The target was a helix-hairpin-helix domain-containing protein from Prolixibacteraceae, possibly represented here by a single domain. The site comprised a helical surface, its adjoining loops and the N-terminal segment of the chain.

Target sequence: MEAKGDDLTKLTGVGPKLAEILVEGGFTSYAEIAAASAEAIQKVLESAGSRYASKDPAPWIEEAKGLA

The starting binder was a nanobody (VHH) of 121 residues: QVQLVESGGGSVQAGGSLRLSCAASGVTDSINNYGWFRQAPGKQREFVAAISVKFDITYYADSVKGRFTITRDNAKNTMYLQMDSLKPEDTAVYYCNARVLLSGTRVANYWGQGTQVTVSS

Computed backbone of the complex, before any changes:
Amino acid sequence: MEAKGDDLTKLTGVGPKLAEILVEGGFTSYAEIAAASAEAIQKVLESAGSRYASKDPAPWIEEAKGLA
Amino acid sequence: QVQLVESGGGSVQAGGSLRLSCAASGVTDSINNYGWFRQAPGKQREFVAAISVKFDITYYADSVKGRFTITRDNAKNTMYLQMDSLKPEDTAVYYCNARVLLSGTRVANYWGQGTQVTVSS
């Protein structure tokens, strides 16, 4: 059974590439991002590269709570 | 294309431990993420724990941090959830999840049949 994920580019500051990174890290929906700790998302960003490691996931978590 | 079979569920008293297993078969080298989710009666399915294969990281829902541990045995294509210090609130059907990245941000989700975990006070 397949399920389609959410459009993560609706989160402020999340472009197509960052959306792909989040999905590769296991964050495919607003509900998953809303339930995540900032630490968990930060680990994905750090693993994806130095240009992503400085980004702050906390605003995305809050926005996702409103979209979930 | 991916088949998942959970085992290891059962009944245990509060404070006890259980270890869930999820055996994967089929096109398992295409799996990008493994995870555990759970669903209590009358509630929505909720995230418990996951492994990102690409990034080699694990992460947990706040409600289970410090008590549950997700691990993976690549040689056996099996994922485990060690559940310690169990509470009645952990009572649920636990589902194994595998995600295959299709293109861009599209994923295919594969689910096991679920295994019941019951924690008595």

Residues were numbered sequentially along each chain, not by an antibody scheme. All structures and binding outcomes were computed predictions, and none was measured.

In the starting model, the binder's CDR1 and CDR2 loops met target E24, and CDR2 also covered target A40, K43, V44, S47 and A48. CDR3 lay near target V23, T28 and E32. Each variant was made from, and compared with, the working design, meaning the best design so far.

The first variant was K54G/I57L/A108R. Binder K54 had formed a salt bridge with target E24, I57 had rested on target K43 and V44, and A108 had grazed target E2. No net effect on binding was predicted. G54 lost the salt bridge, L57 kept the same partners, and R108 lay against target E2. Binder L101 and L102 also gained contacts, so gains may have offset losses.

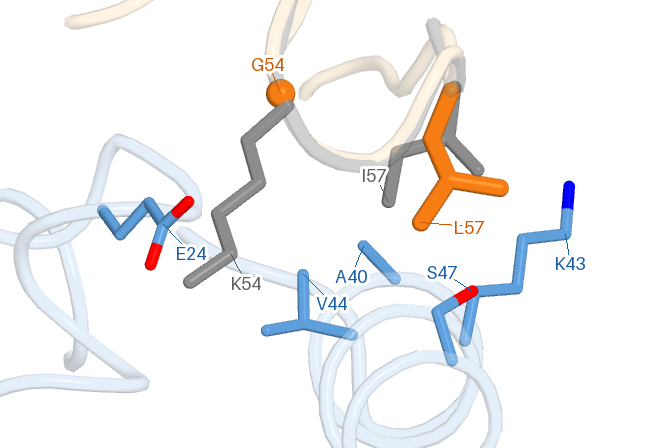
I57L and K54G near target E24, K43 and V44, with old side chains gray, new ones orange and target residues blue. Dashes in these pictures mark polar contacts in a single prediction; a bond that most other predictions lack is treated as absent in the text.

In N33V/D56G/V107I, the original N33 had lightly touched target V23 through G26, D56 had no steady partner, and V107 had rested on target T28. The result was parity in predicted affinity. I107 kept that contact and added packing and a backbone hydrogen bond with target K4, while V33 and G56 remained peripheral. The added contacts brought no evident net benefit.

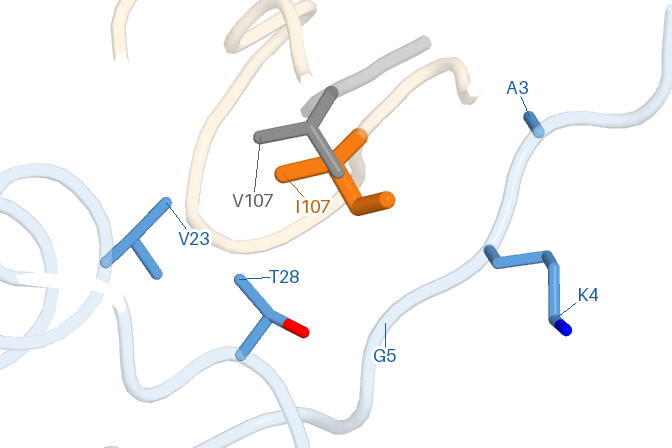
V107I beside target A3, K4, G5 and T28.

N33Q/F55V/L102K changed the peripheral N33, the unengaged L102, and F55, whose ring had lain against target E24, G25, V44, S47 and A48. Binding was expected to fall sharply. The model could not place the variant reliably, leaving its contacts unknown. Loss of the broad aromatic surface was a plausible cause, although this variant did not isolate it.

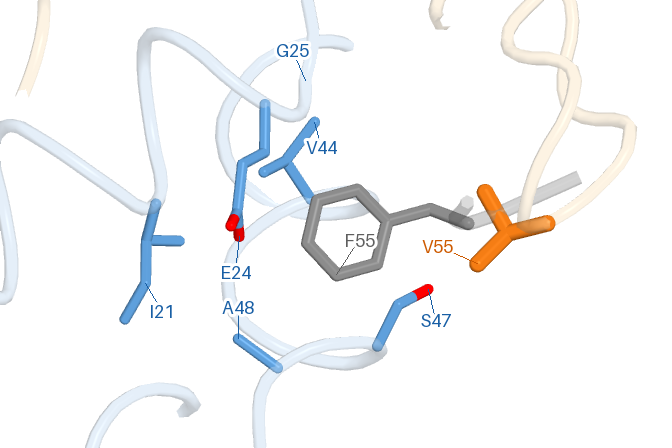
F55V overlaid on the earlier pose, among target E24, G25, V44 and A48.

N33E/L101N/Y110R replaced residues with only glancing contacts: N33 and L101 near target V23 and E24, and Y110 near target M1. In the prediction, it performed far worse than the working design. No dependable binding mode emerged, and the faint original contacts did not explain so large a loss.

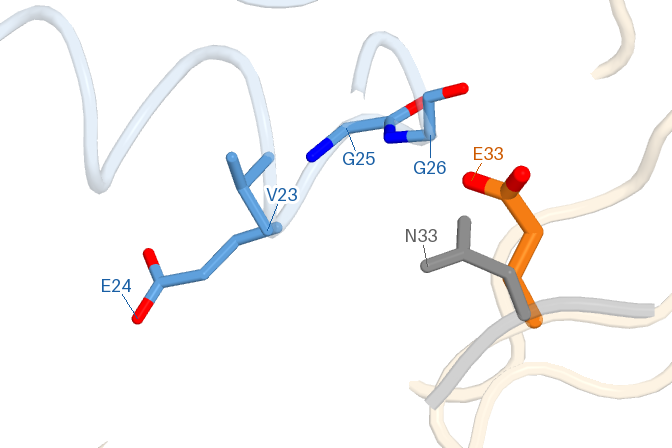
N33E overlaid on the earlier pose, beside target V23 through G26.

The binder was next changed by N33D/F55M/R99F. Besides N33 and the F55 ring, this removed R99, which had hydrogen-bonded to the target G26 backbone, contacted target T28 and formed a salt bridge with target E32. Severe impairment of predicted binding followed, with no reliable placement. Losing the ring at 55, the charge at 99 or both may have been responsible.

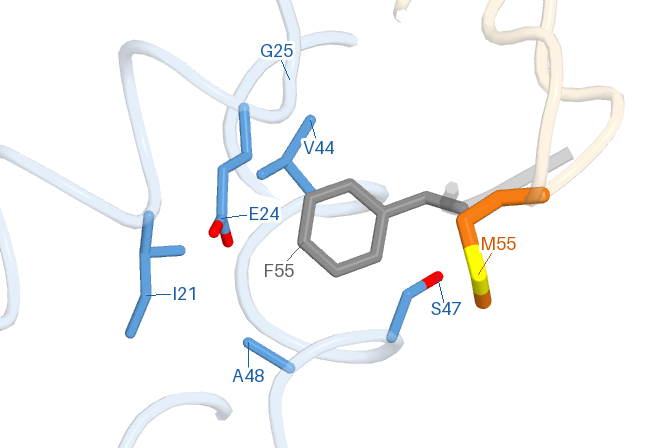
F55M overlaid on the earlier pose, among target I21, G25, V44 and A48.

A108R alone lengthened a side chain that had scarcely reached target E2. Predicted affinity stayed level. R108 formed a salt bridge with that glutamate, and binder L101 gained contact with target E24. Exposed ion pairs often barely repay the cost of displacing water, which may have applied here.

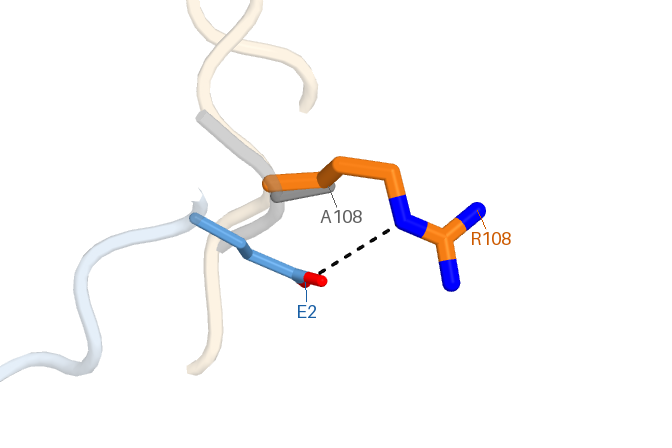
A108R beside target E2.

R99K exchanged the arginine facing target G26, T28 and E32 for another cation. The model expected binding to hold. K99 lost the backbone hydrogen bond but kept the salt bridge and lay against target G26 and T28. The particular geometry of arginine therefore appeared dispensable in this background.

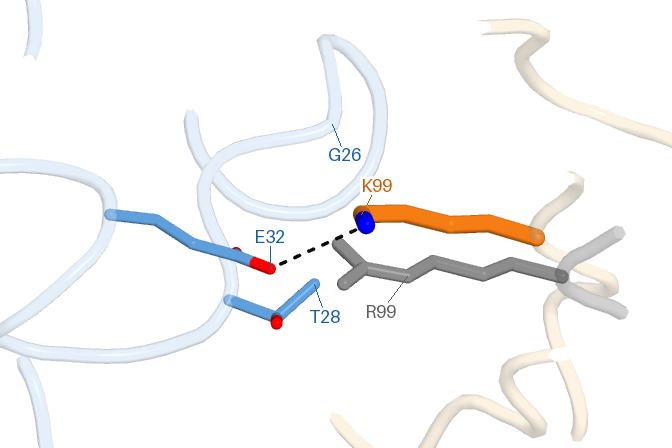
R99K with target G26, T28 and E32.

N32T/S52T/Y59R replaced residues hydrogen-bonded to the target backbone: N32 and S52 at target E24, and Y59 at target G25. Y59 had also covered target F27 and A40. The variant was predicted to perform on par with the working design. Those bonds disappeared, T32 and T52 contacted target E24 and G25 respectively, and R59 only brushed target G26. A new hydrogen bond from binder T105 to the target D6 backbone may have helped compensate.

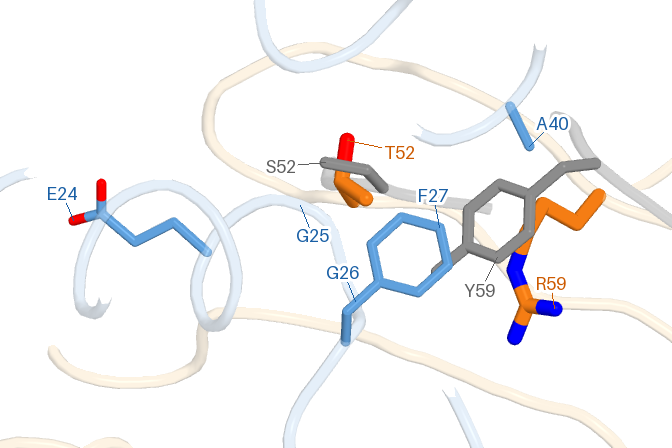
Y59R and S52T near target E24, G25, F27 and A40.

L102Y/G104Y/Y110P altered CDR3, where L102 had lacked a steady partner, G104 had grazed target E20 and Y110 had grazed target M1. The predicted consequence was impaired binding. The binder's placement became uncertain. Bulky tyrosines or a backbone-restricting proline could have distorted the loop, but their effects were not separable.

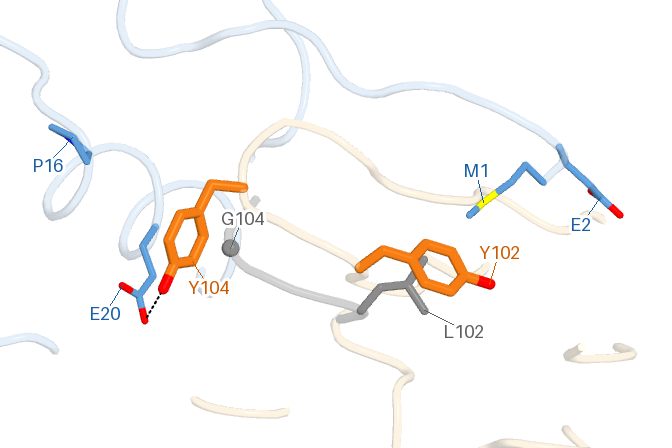
G104Y and L102Y near target M1, E2, P16 and E20.

Y59L removed the tyrosine that had bonded to the target G25 backbone and covered target F27 and A40. It gave parity in predicted affinity. L59 lost the hydrogen bond, retained both nonpolar partners and reached target K43, suggesting that hydrophobic packing could serve about equally well.

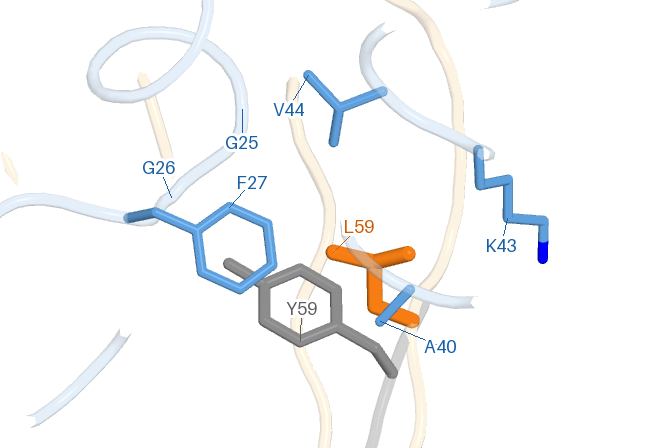
Y59L with target G25, F27, A40 and K43.

R99S shortened the side chain spanning target G26, T28 and E32. Binding was expected to remain about the same. S99 gave up those contacts and hydrogen-bonded to target K4. Elsewhere, binder N32 bonded to the target V23 backbone and binder F47 met target A35, while some CDR2 contacts lapsed. This rearrangement may have offset the missing salt bridge.

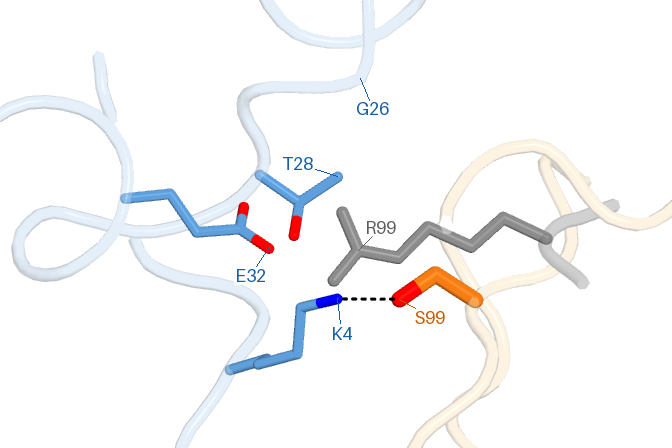
R99S with target K4, G26, T28 and E32.

G104N added a side chain where glycine had only skimmed target E20. The variant was predicted to perform better than the working design, until then the starting sequence, and took its place. N104 settled against target E20 and binder L101 against target V23, while binder T105 left target A19, E20 and V23 for target D7. The benefit may have come from the direct contact or from a repositioned CDR3.

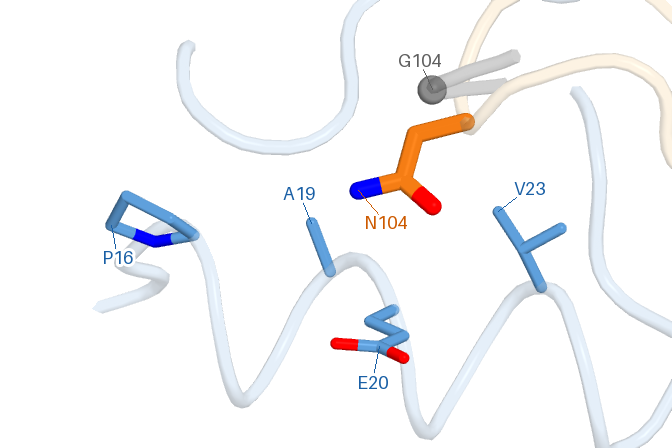
G104N near target A19, E20 and V23, with the old binder overlaid on the new pose.

The binder, now carrying N104, was changed by F55V, removing the ring that had spanned target E24, G25, V44, S47 and A48. A large impairment of binding was predicted, and no reliable complex was obtained. This isolated the importance of position 55: valine, although hydrophobic, was probably too short to cover the patch.

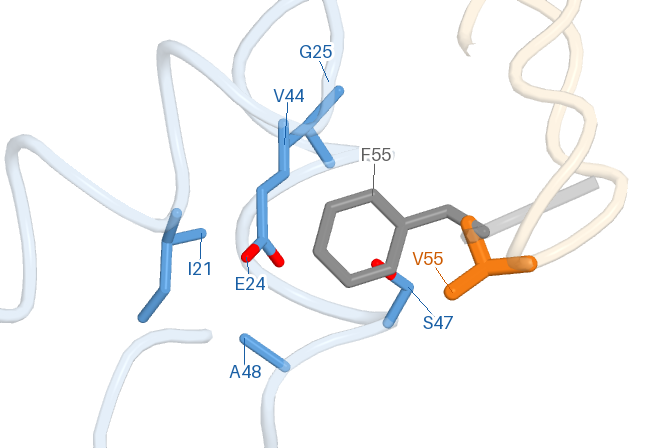
F55V among target I21, E24, G25, V44, S47 and A48.

In N33D/S52T/R106L, the original N33 had skirted target V23 through G26, S52 had bonded to the target E24 backbone and contacted target G25, and R106 had grazed target A3 and G5. Predicted affinity showed a large gain, and the variant became the working design. L106 lay against target A3 and K4, T52 kept the G25 contact without the hydrogen bond, and D33 stayed marginal. Binder N32 bonded to the target V23 backbone and T105 reached target D6, whereas N104 lost its packing with target E20 and Y59 with target A40. Leucine plausibly suited the alanine methyl group and lysine's aliphatic stem, but no replacement could be credited alone.

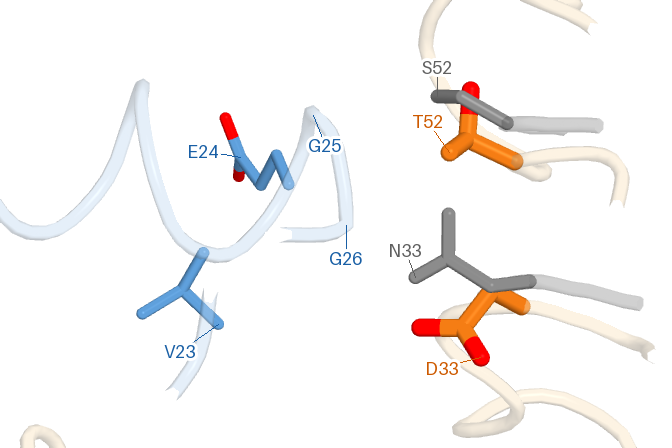
S52T and N33D beside target V23 through G26.

F55W/R99N/Y110F was made on this background, where the F55 patch included target I21, R99 also hydrogen-bonded to target T28, and Y110 rested on target M1. The model expected binding to fall steeply. It found no trustworthy arrangement of the chains. Tryptophan may have crowded the patch, or asparagine may have failed to replace arginine's polar contacts.

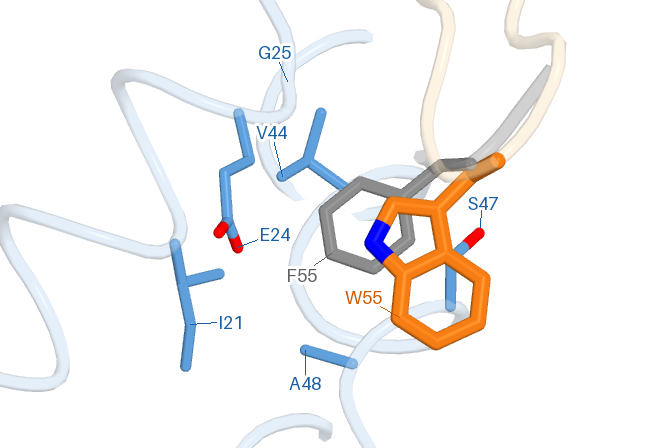
F55W overlaid on the earlier pose, among target I21, G25, V44 and A48.

R99L placed a nonpolar side chain where arginine had bonded to target G26 and T28 and paired with target E32. Its predicted performance was far worse than that of the working design. The binder could not be placed with confidence. Since lysine and serine had been tolerated, loss of polarity seemed a likelier cause than loss of charge alone, although those variants had a different background.

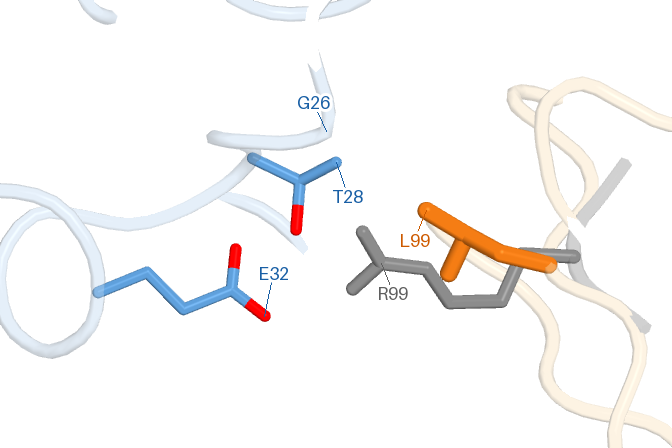
R99L overlaid on the earlier pose, with target G26, T28 and E32.

The best design overall was N33D/S52T/G104N/R106L. It was predicted to bind far better than the starting nanobody, with a moderately confident interface.

Final sequence: QVQLVESGGGSVQAGGSLRLSCAASGVTDSINDYGWFRQAPGKQREFVAAITVKFDITYYADSVKGRFTITRDNAKNTMYLQMDSLKPEDTAVYYCNARVLLSNTLVANYWGQGTQVTVSS

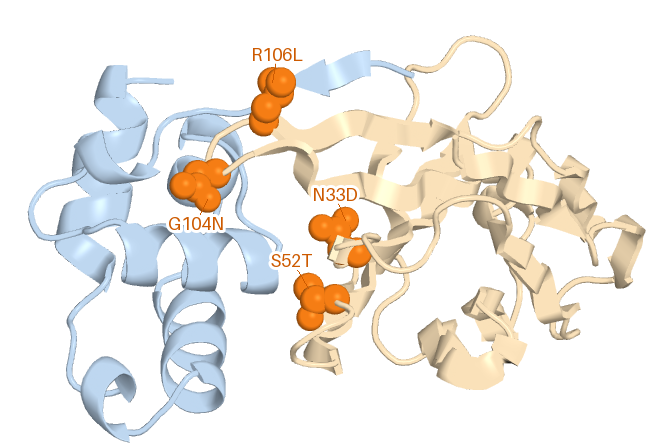
The final complex, with the target pale blue, the binder pale orange and side chains differing from the start as orange spheres.

Taken together, the predictions favored phenylalanine at binder position 55, covering target I21, E24, G25, V44, S47 and A48, with an aliphatic residue at 57 against target K43 and V44. At 99 they favored a polar side chain: arginine engaged target G26, T28 and E32, and lysine or serine sufficed in the starting background. Asparagine was preferred to glycine at 104, and D33, T52 and L106 were favored as a set. In the resulting model, CDR3 ran along the target's N-terminal segment, with L106 against target A3 and K4 and backbone hydrogen bonds from binder V107 and N109 to target K4 and E2, respectively.

The predictions argued most directly against valine at 55 and leucine at 99. Methionine or tryptophan at 55 and replacements of binder Y110 appeared only in unfavorable combinations, so the case against them was less certain. An added salt bridge to target E2 offered no clear predicted advantage.